The binder covers a mixed surface on a HEPN domain-containing protein. Helices and a short strand supply a patch of leucine and isoleucine side chains, bordered by the N-terminal segment, an acidic loop and several basic residues. The binder is a nanobody of 118 residues, numbered sequentially along its chain. All structures and binding effects described here are computed, and none has been measured.

Target sequence: MRTRDVDIHKAVDYLKRAEECKNAMYRSCDEREWNASVINAVHCAIAAADAFCIWKLGIRHAGERHEDAVRLFSQTAPEDDSIRKASKHLMELLNIKSESEYGENLMKEKNAILATKHAERLFDFVQNKILK

Starting binder sequence: EVQLVESGGGLVQPGGSLRLSCAASGYTSGLSFMGWYRQAPGKGREFVAAIFWDGFLLYADSVKGRFTISRDNSKNTVYLQMNSLRAEDTAVYYCAALRSSGDDNRYWGQGTQVTVSS

A model of the two together, with the target as the first chain:
Amino acid sequence: MRTRDVDIHKAVDYLKRAEECKNAMYRSCDEREWNASVINAVHCAIAAADAFCIWKLGIRHAGERHEDAVRLFSQTAPEDDSIRKASKHLMELLNIKSESEYGENLMKEKNAILATKHAERLFDFVQNKILK
Amino acid sequence: EVQLVESGGGLVQPGGSLRLSCAASGYTSGLSFMGWYRQAPGKGREFVAAIFWDGFLLYADSVKGRFTISRDNSKNTVYLQMNSLRAEDTAVYYCAALRSSGDDNRYWGQGTQVTVSS
Repeated sequence: MRTRDVDIHKAVDYLKRAEECKNAMYRSCDEREWNASVINAVHCAIAAADAFCIWKLGIRHAGERHEDAVRLFSQTAPEDDSIRKASKHLMELLNIKSESEYGENLMKEKNAILATKHAERLFDFVQNKILK
Repeated sequence: EVQLVESGGGLVQPGGSLRLSCAASGYTSGLSFMGWYRQAPGKGREFVAAIFWDGFLLYADSVKGRFTISRDNSKNTVYLQMNSLRAEDTAVYYCAALRSSGDDNRYWGQGTQVTVSS
């Protein structure tokens, strides 16, 4: 897998990017813009996962394969139940992104609600680790 | 706690080889990651290579094909075989480790100097 070195002190900058995407996700959901809400949920999750990997390892995923991003994230503490749960949230969002790219159909309210739930839980996990 | 001790650094000519070792001692149960970082004078620390709990290997692009990470059967010692060394490989090499659960700490060795010079 491809990675990029990032100064560990920049983990909070990536967390801020994730938070901004989370806020945009909520605004899009409130406006009933389901596709935009899903897109921002995915961006929130990617930025949060990057923040965590930078905080733990000083590197982030920089390749094209989503399973490699999930693998890097989960390998930081593979026996930690909270990491397993967070990794599942990340995987679900990346699968939703892939389905959106293959499918001809617009995202519906149920898709946006599910994506929001996964993004919130992943973001909260990462924020609690980095800021605690 | 766990202590990490690096060895095997030294002076070598361009194109030469060195083998670094990192021995973990103390409370070594549950290490999920052992790997190598390096820091050249005046530069930030950069990732070199790591081996994860499940045997997954990760290399920085700058060292792929030249460096090989491995570990012993106890999983408490990791090795970095460095071949085809170049001047830009000159740095202090640090061993790092993470636990698979709980404490969120990163553990560091004190470093070993590698110098590649004519």

At the outset, the binder's Phe33, Tyr37 and Leu98 gather around the target's Leu57. CDR2 lies across the target's Met1, Arg71 and Gln75, while CDR3 reaches its Lys56, Pro78, Glu79 and Lys129. The framework binds the N-terminal segment at Arg2 and Asp5. Each step mutates the working design, meaning the best binder so far, and is judged against it.

With L58F in CDR2 and R106P in CDR3, the binder is predicted to underperform the working design. Leu58 rests on the target's Met1 and Thr3, whereas the larger phenylalanine meets Ile59 and Leu72. Arg106 touches the target's Ile8 and hydrogen-bonds to its Trp55 backbone, but proline has no donor and keeps no steady contact. The pose shifts, and the binder's Phe47 loses its backbone hydrogen bond to the target's Asp5. Either mutation could be responsible, and neither is kept.

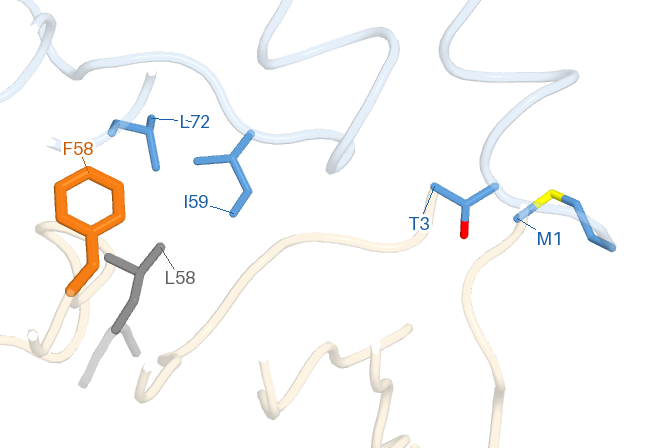
L58F near the target's Met1, Thr3, Ile59 and Leu72, with the old side chain gray, the new one orange and target residues blue. In every panel, a dashed line is a polar contact in that particular model; the description keeps to bonds found in a majority of the models.

Against the working design, the L58V and L98V variant loses heavily on predicted affinity. Both mutations shorten a leucine, one lying on the target's Met1 and Thr3, the other reaching from CDR3 to its Lys56 and Leu57. Valine may fall short at one of these sites, but the variant has no reliable pose to show which.

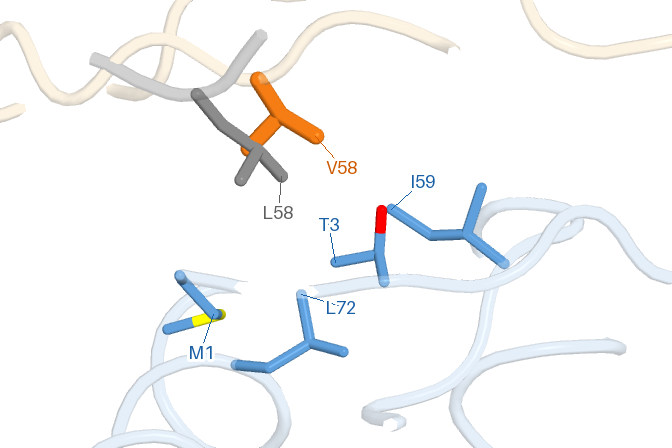
L58V beside the target's Met1, Thr3, Ile59 and Leu72.

The computed effect of F33W in CDR1 with F52Y in CDR2 is strongly detrimental. Phe33 lies against the target's Leu57 and Phe52 against its Gln75. A larger ring at one site and an added hydroxyl at the other may crowd these neighbors, although the modelled complex is too uncertain to confirm it.

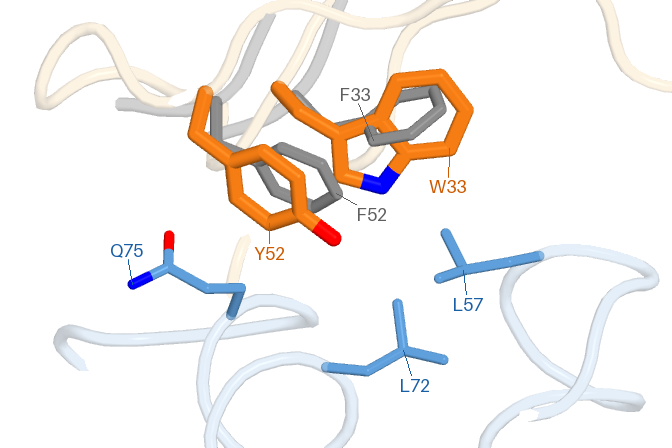
F33W and F52Y, laid onto the earlier design's pose, with the target's Leu57, Leu72 and Gln75.

On its own, F52N is expected to weaken the complex. The phenylalanine ring packs against the target's Gln75, and asparagine forms a hydrogen bond to it instead, while the binder's Phe56 moves into contact with the same glutamine. The new bond apparently does not repay the loss of the ring, perhaps because both amides must give up water to form it.

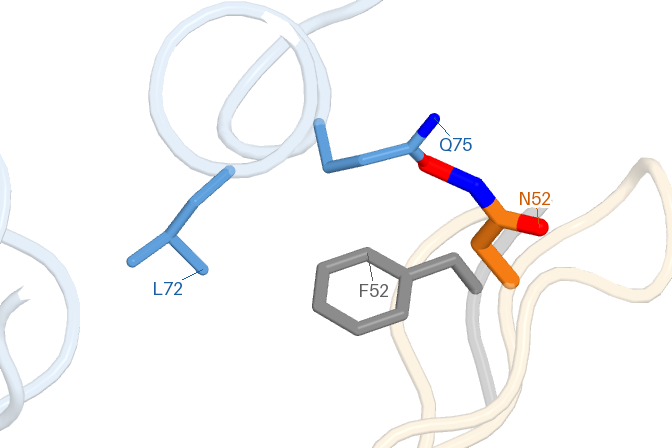
F52N next to the target's Leu72 and Gln75.

Carrying S101Y and R106F in CDR3, the binder falls far behind the working design in the prediction. Ser101 only grazes the target's Ala77 and Asp80, so tyrosine adds considerable bulk there. Phenylalanine cannot reproduce the hydrogen bond from Arg106 to the target's Trp55 backbone. No dependable pose emerges, and the two effects cannot be separated.

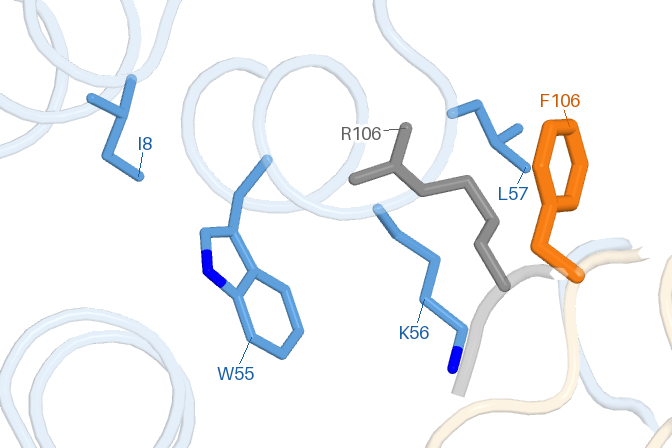
R106F with the target's Ile8, Trp55, Lys56 and Leu57.

Against the working design, the S101T variant wins on predicted affinity. Serine brushes the target's Ala77 and Asp80, and threonine just as lightly brushes Glu79 and Asp80, so the contacts do not explain the gain. Threonine keeps a hydroxyl suited to this acidic loop, and its branched side chain may steady CDR3. S101T joins the working design.

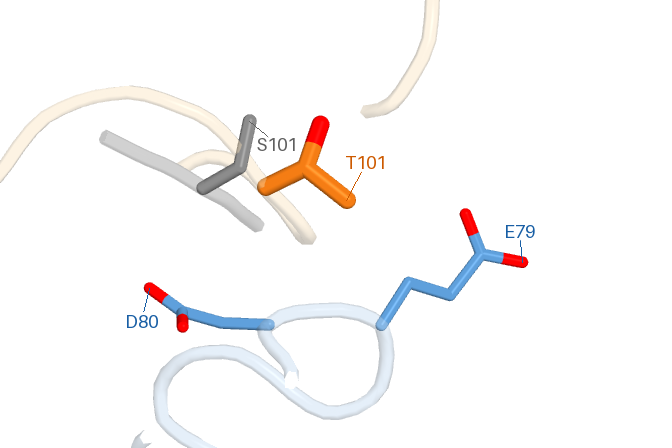
S101T alongside the target's Glu79 and Asp80.

The modelled effect of F56W with L58V, both in CDR2, is favorable. Phe56 covers the target's Met1 and Arg71, and tryptophan extends that coverage to Asp68 and Leu72. Its broad ring is well suited to lying along arginine and aliphatic side chains. Val58 keeps the target's Met1 but gives up Thr3. Nearby, the binder's Phe52 gains the target's Leu57, and Asp54 adds packing and a backbone hydrogen bond to the target's Gln75.

The smaller valine may make room for the tryptophan, though the credit belongs to the pair. Since L58V is tolerated here, L98V becomes the likelier cause of the earlier loss with two valines. Both F56W and L58V are carried forward.

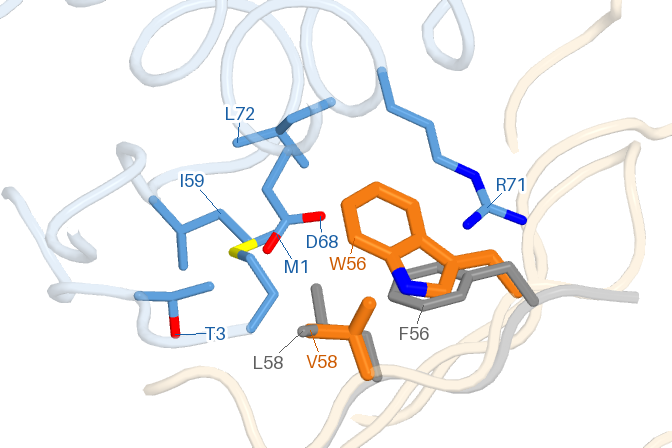
F56W and L58V among the target's Met1, Thr3, Ile59, Asp68, Arg71 and Leu72.

F52R is expected to weaken the complex severely. The binder's Phe52 now sits among the target's Leu57, Leu72 and Gln75. Arginine would bring a charge into this largely nonpolar site, close to the target's own Arg71. That is a plausible cause, but the variant finds no well-defined placement.

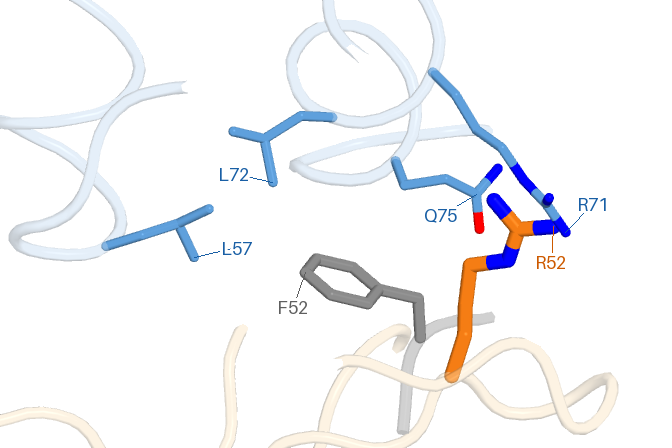
F52R, laid onto the earlier design's pose, with the target's Leu57, Arg71, Leu72 and Gln75.

With F52Y and the CDR3 mutation R99S, the binder is predicted to underperform the working design by a wide margin. Tyrosine keeps the target's Gln75 but loses both leucines that phenylalanine touches. The backbones of the binder's Trp53 and Asp54 also lose their hydrogen bonds to Gln75. At position 99, arginine and serine alike only skim the target's Thr76 and Ala77. The contacts point toward the tyrosine, without isolating it.

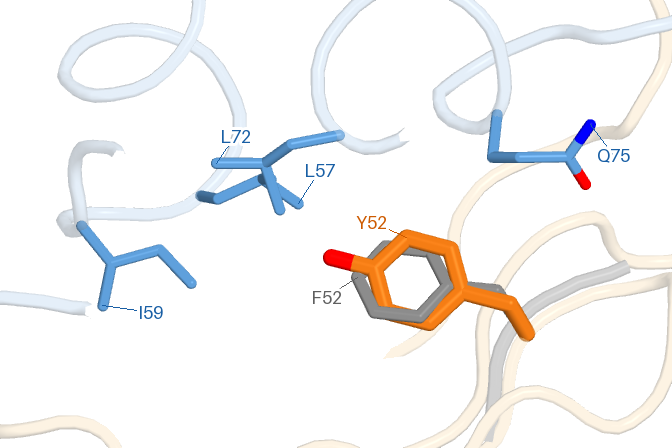
F52Y with the target's Leu57, Ile59, Leu72 and Gln75.

The D54T and W56Y variant is far behind the working design on computed affinity. Threonine hydrogen-bonds to the target's Gln75, but being neutral it cannot replace the salt bridge from Asp54 to the target's Arg71. Tyrosine retains the target's Met1 and Arg71 while uncovering Asp68 and Leu72, and the binder's Phe52 slips off its leucine partners. CDR2 thus gives up both charge pairing and nonpolar coverage, and either could matter.

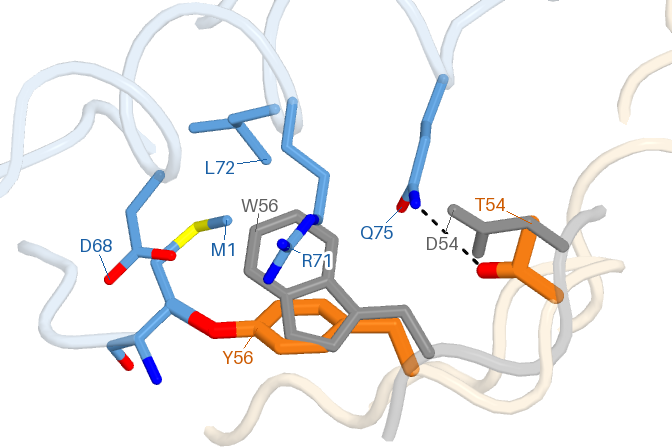
D54T and W56Y near the target's Met1, Asp68, Arg71, Leu72 and Gln75.

The predicted effect of W56K with D104W is sharply unfavorable. Lysine replaces the broad ring with a flexible positive chain beside the target's Arg71. In CDR3, tryptophan replaces an aspartate that touches the target's Trp55, removing a negative charge near its Lys56 and Lys129. Both changes look electrostatically costly, but no trustworthy pose is available to test that reading.

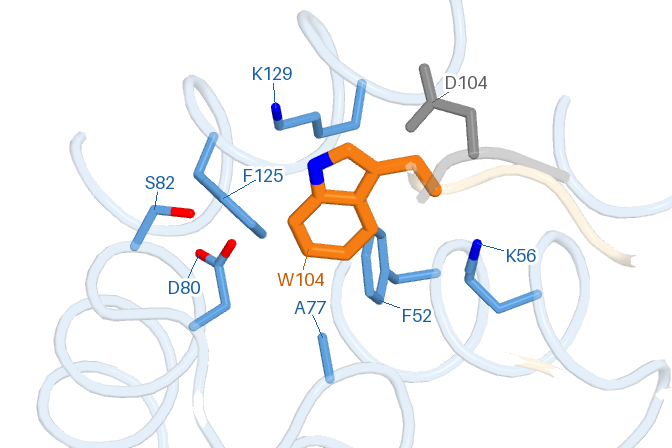
D104W with target residues including Lys56, Asp80, Phe125 and Lys129.

W56Y together with G102S is expected to leave the complex much weaker. Gly102 in CDR3 hardly reaches the target, whereas serine hydrogen-bonds to its Asp80, Ser82 and Lys129 and rests on Ile83. Yet Tyr56 again leaves the target's Asp68 and Leu72 uncovered, and backbone hydrogen bonds from the binder's Phe47 and Asp54 disappear. A richer polar network in one loop evidently need not offset losses elsewhere.

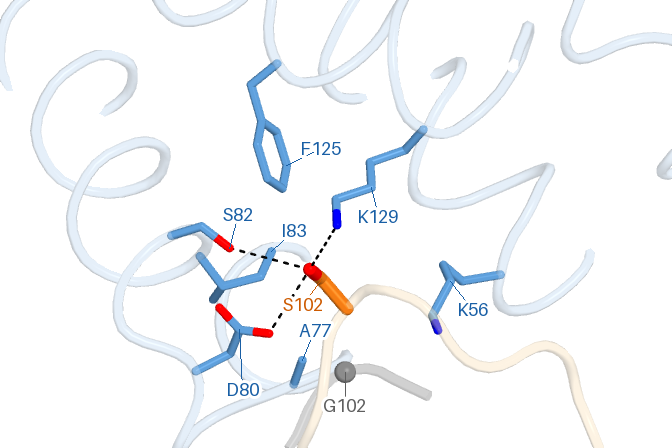
G102S among target residues including Asp80, Ser82, Ile83 and Lys129.

Bearing F52L and S100Y, the binder does far worse than the working design in the model. Leucine keeps only the target's Gln75 from the site that Phe52 fills, suggesting that nonpolar character without the flat ring is insufficient. In CDR3, Tyr100 preserves the packing on the target's Pro78 and Glu79 and the backbone pairing with Glu79, but lacks the additional hydrogen bond that serine makes to it. The cost may be shared.

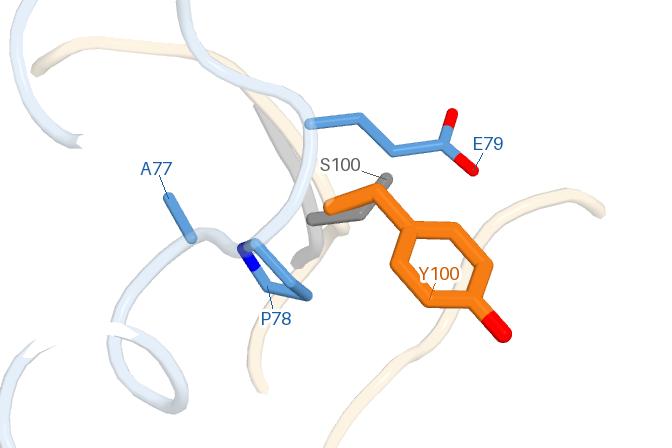
S100Y against the target's Ala77, Pro78 and Glu79.

Against the working design, the variant with S29D in CDR1 and N105P in CDR3 comes out ahead on predicted affinity. Neither position touches the target steadily, before or after. The visible changes are elsewhere in CDR3: Thr101 settles onto the target's Glu79, and Asp103 trades a backbone hydrogen bond to the target's Lys56 for packing and a salt bridge with Lys129. Proline restricts the backbone and may hold the loop in a useful shape, though Asp29 could also contribute. Both mutations enter the working design.

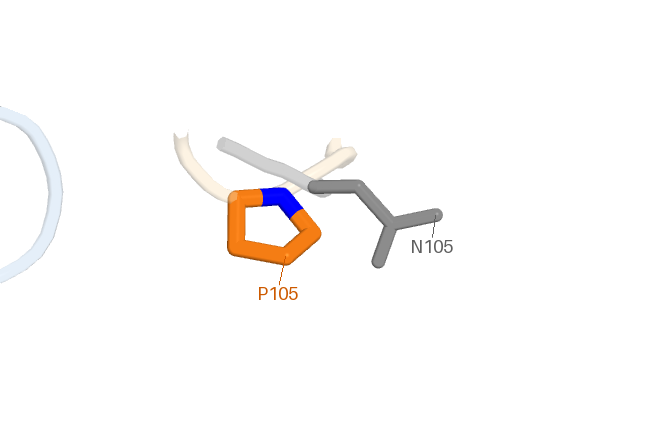
N105P, with no target residue close enough to be drawn.

The computed effect of F33G with W56F is strongly detrimental. Glycine removes the ring that Phe33 sets against the target's Leu57. Phenylalanine at position 56 keeps the target's Met1, Arg71 and Leu72 but misses Asp68. The pose moves, and the binder's Trp53 comes away from the target's Gln75, Pro78 and Glu79. Because earlier designs accommodate Phe56, the gap at position 33 is the stronger suspect.

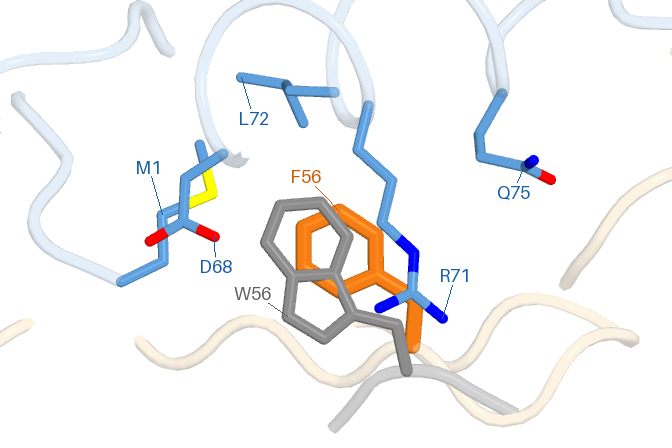
W56F with the target's Met1, Asp68, Arg71, Leu72 and Gln75.

S100D with D104E is expected to weaken the complex greatly. Asp100 keeps the packing and backbone pairing at the target's Pro78 and Glu79, but replaces serine's hydrogen bond to Glu79 with a negative charge that probably repels it. Glu104 makes the same backbone hydrogen bond to the target's Lys56 as aspartate does. The disturbance reaches CDR2, where Trp53 and Asp54 lose their backbone bonds to the target's Gln75.

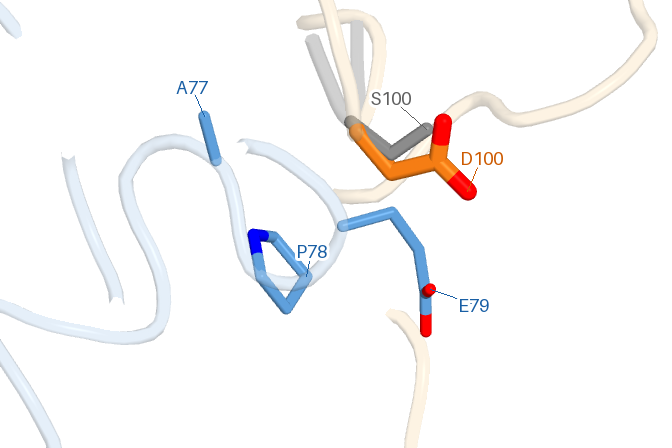
S100D beside the target's Ala77, Pro78 and Glu79.

With F52Y alone, the binder is predicted to fall far short of the working design. Phe52 fits among the target's Leu57, Leu72 and Gln75, whereas the tyrosine variant has no convincing pose. The added hydroxyl is the only difference, so the site probably lacks either room or a partner for it. This mutation could by itself account for the losses of the earlier pairs that contain it.

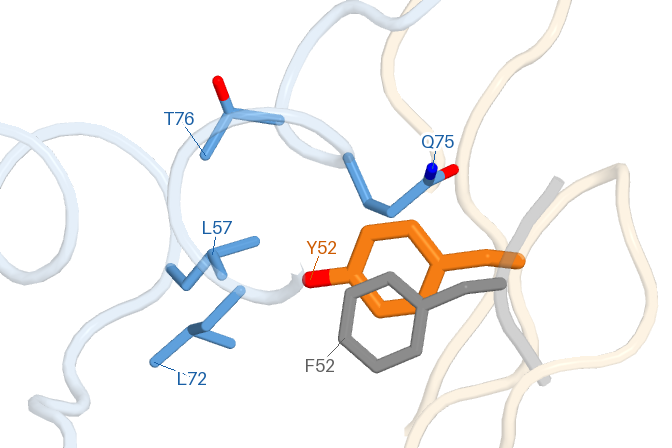
F52Y near the target's Leu57, Leu72, Gln75 and Thr76.

Against the working design, the L98Y and T101V variant loses heavily on computed affinity. Tyrosine puts a longer, partly polar group where Leu98 meets the target's Lys56 and Leu57. Valine matches the shape of Thr101 but removes its hydroxyl beside the target's Glu79. Crowding and lost polarity are both possible causes, and the pose is too poorly determined to distinguish them.

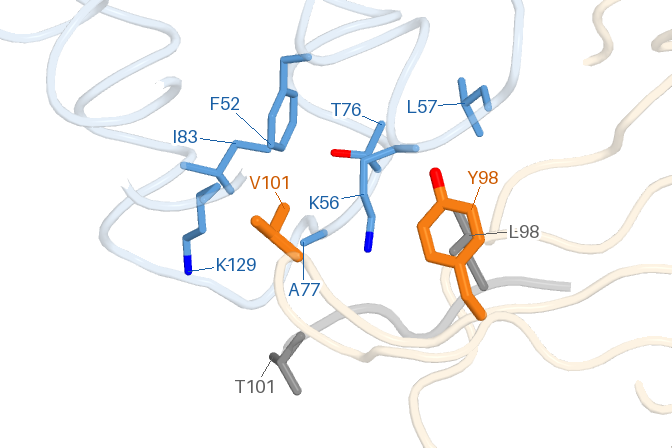
L98Y and T101V with target residues including Lys56, Leu57, Thr76 and Ala77.

The best design overall carries S29D, F56W, L58V, S101T and N105P. It is predicted to bind far better than the starting nanobody, and its modelled interface is well defined.

Final binder sequence: EVQLVESGGGLVQPGGSLRLSCAASGYTDGLSFMGWYRQAPGKGREFVAAIFWDGWLVYADSVKGRFTISRDNSKNTVYLQMNSLRAEDTAVYYCAALRSTGDDPRYWGQGTQVTVSS

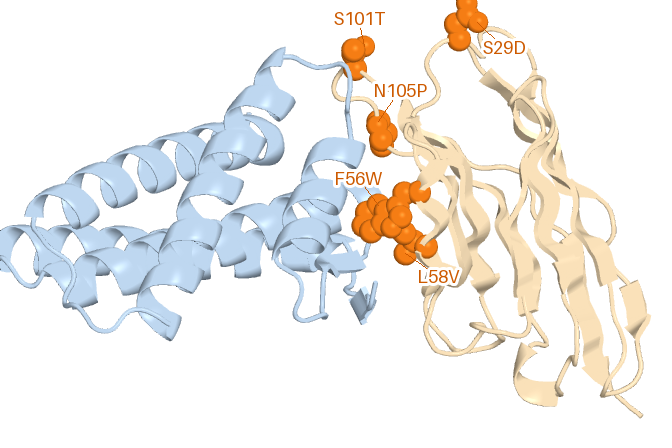
The whole final complex, with the target pale blue, the binder pale orange and the side chains that differ from the start as orange spheres.

For this target, the predictions favor close nonpolar packing around its Leu57 and Leu72. The clearest preference is for phenylalanine at binder position 52, where asparagine, arginine and tyrosine each lower predicted binding on their own. Phe33 and Leu98 complete the packing on the target's Leu57, and Trp56 paired with the small Val58 covers its Met1, Arg71 and Leu72. Evidence for these supporting positions comes from combined mutations and is less certain.

Around that center, the predictions favor acidic binder residues facing basic target residues: Asp54 with Arg71, Asp61 with Arg2 and Asp103 with Lys129. Small hydroxyl side chains, Ser100 and Thr101, suit the target's acidic loop, and Pro105 with Asp29 appears to help without direct contact. Backbone hydrogen bonds from the binder's Phe47 to the target's Asp5, and from Trp53 and Asp54 to its Gln75, are worth preserving, since their loss repeatedly accompanies weaker predicted binding. The changes to avoid are polar groups at position 52, resized side chains against the target's Leu57, a smaller residue at position 56, and probably a negative charge beside the target's Glu79.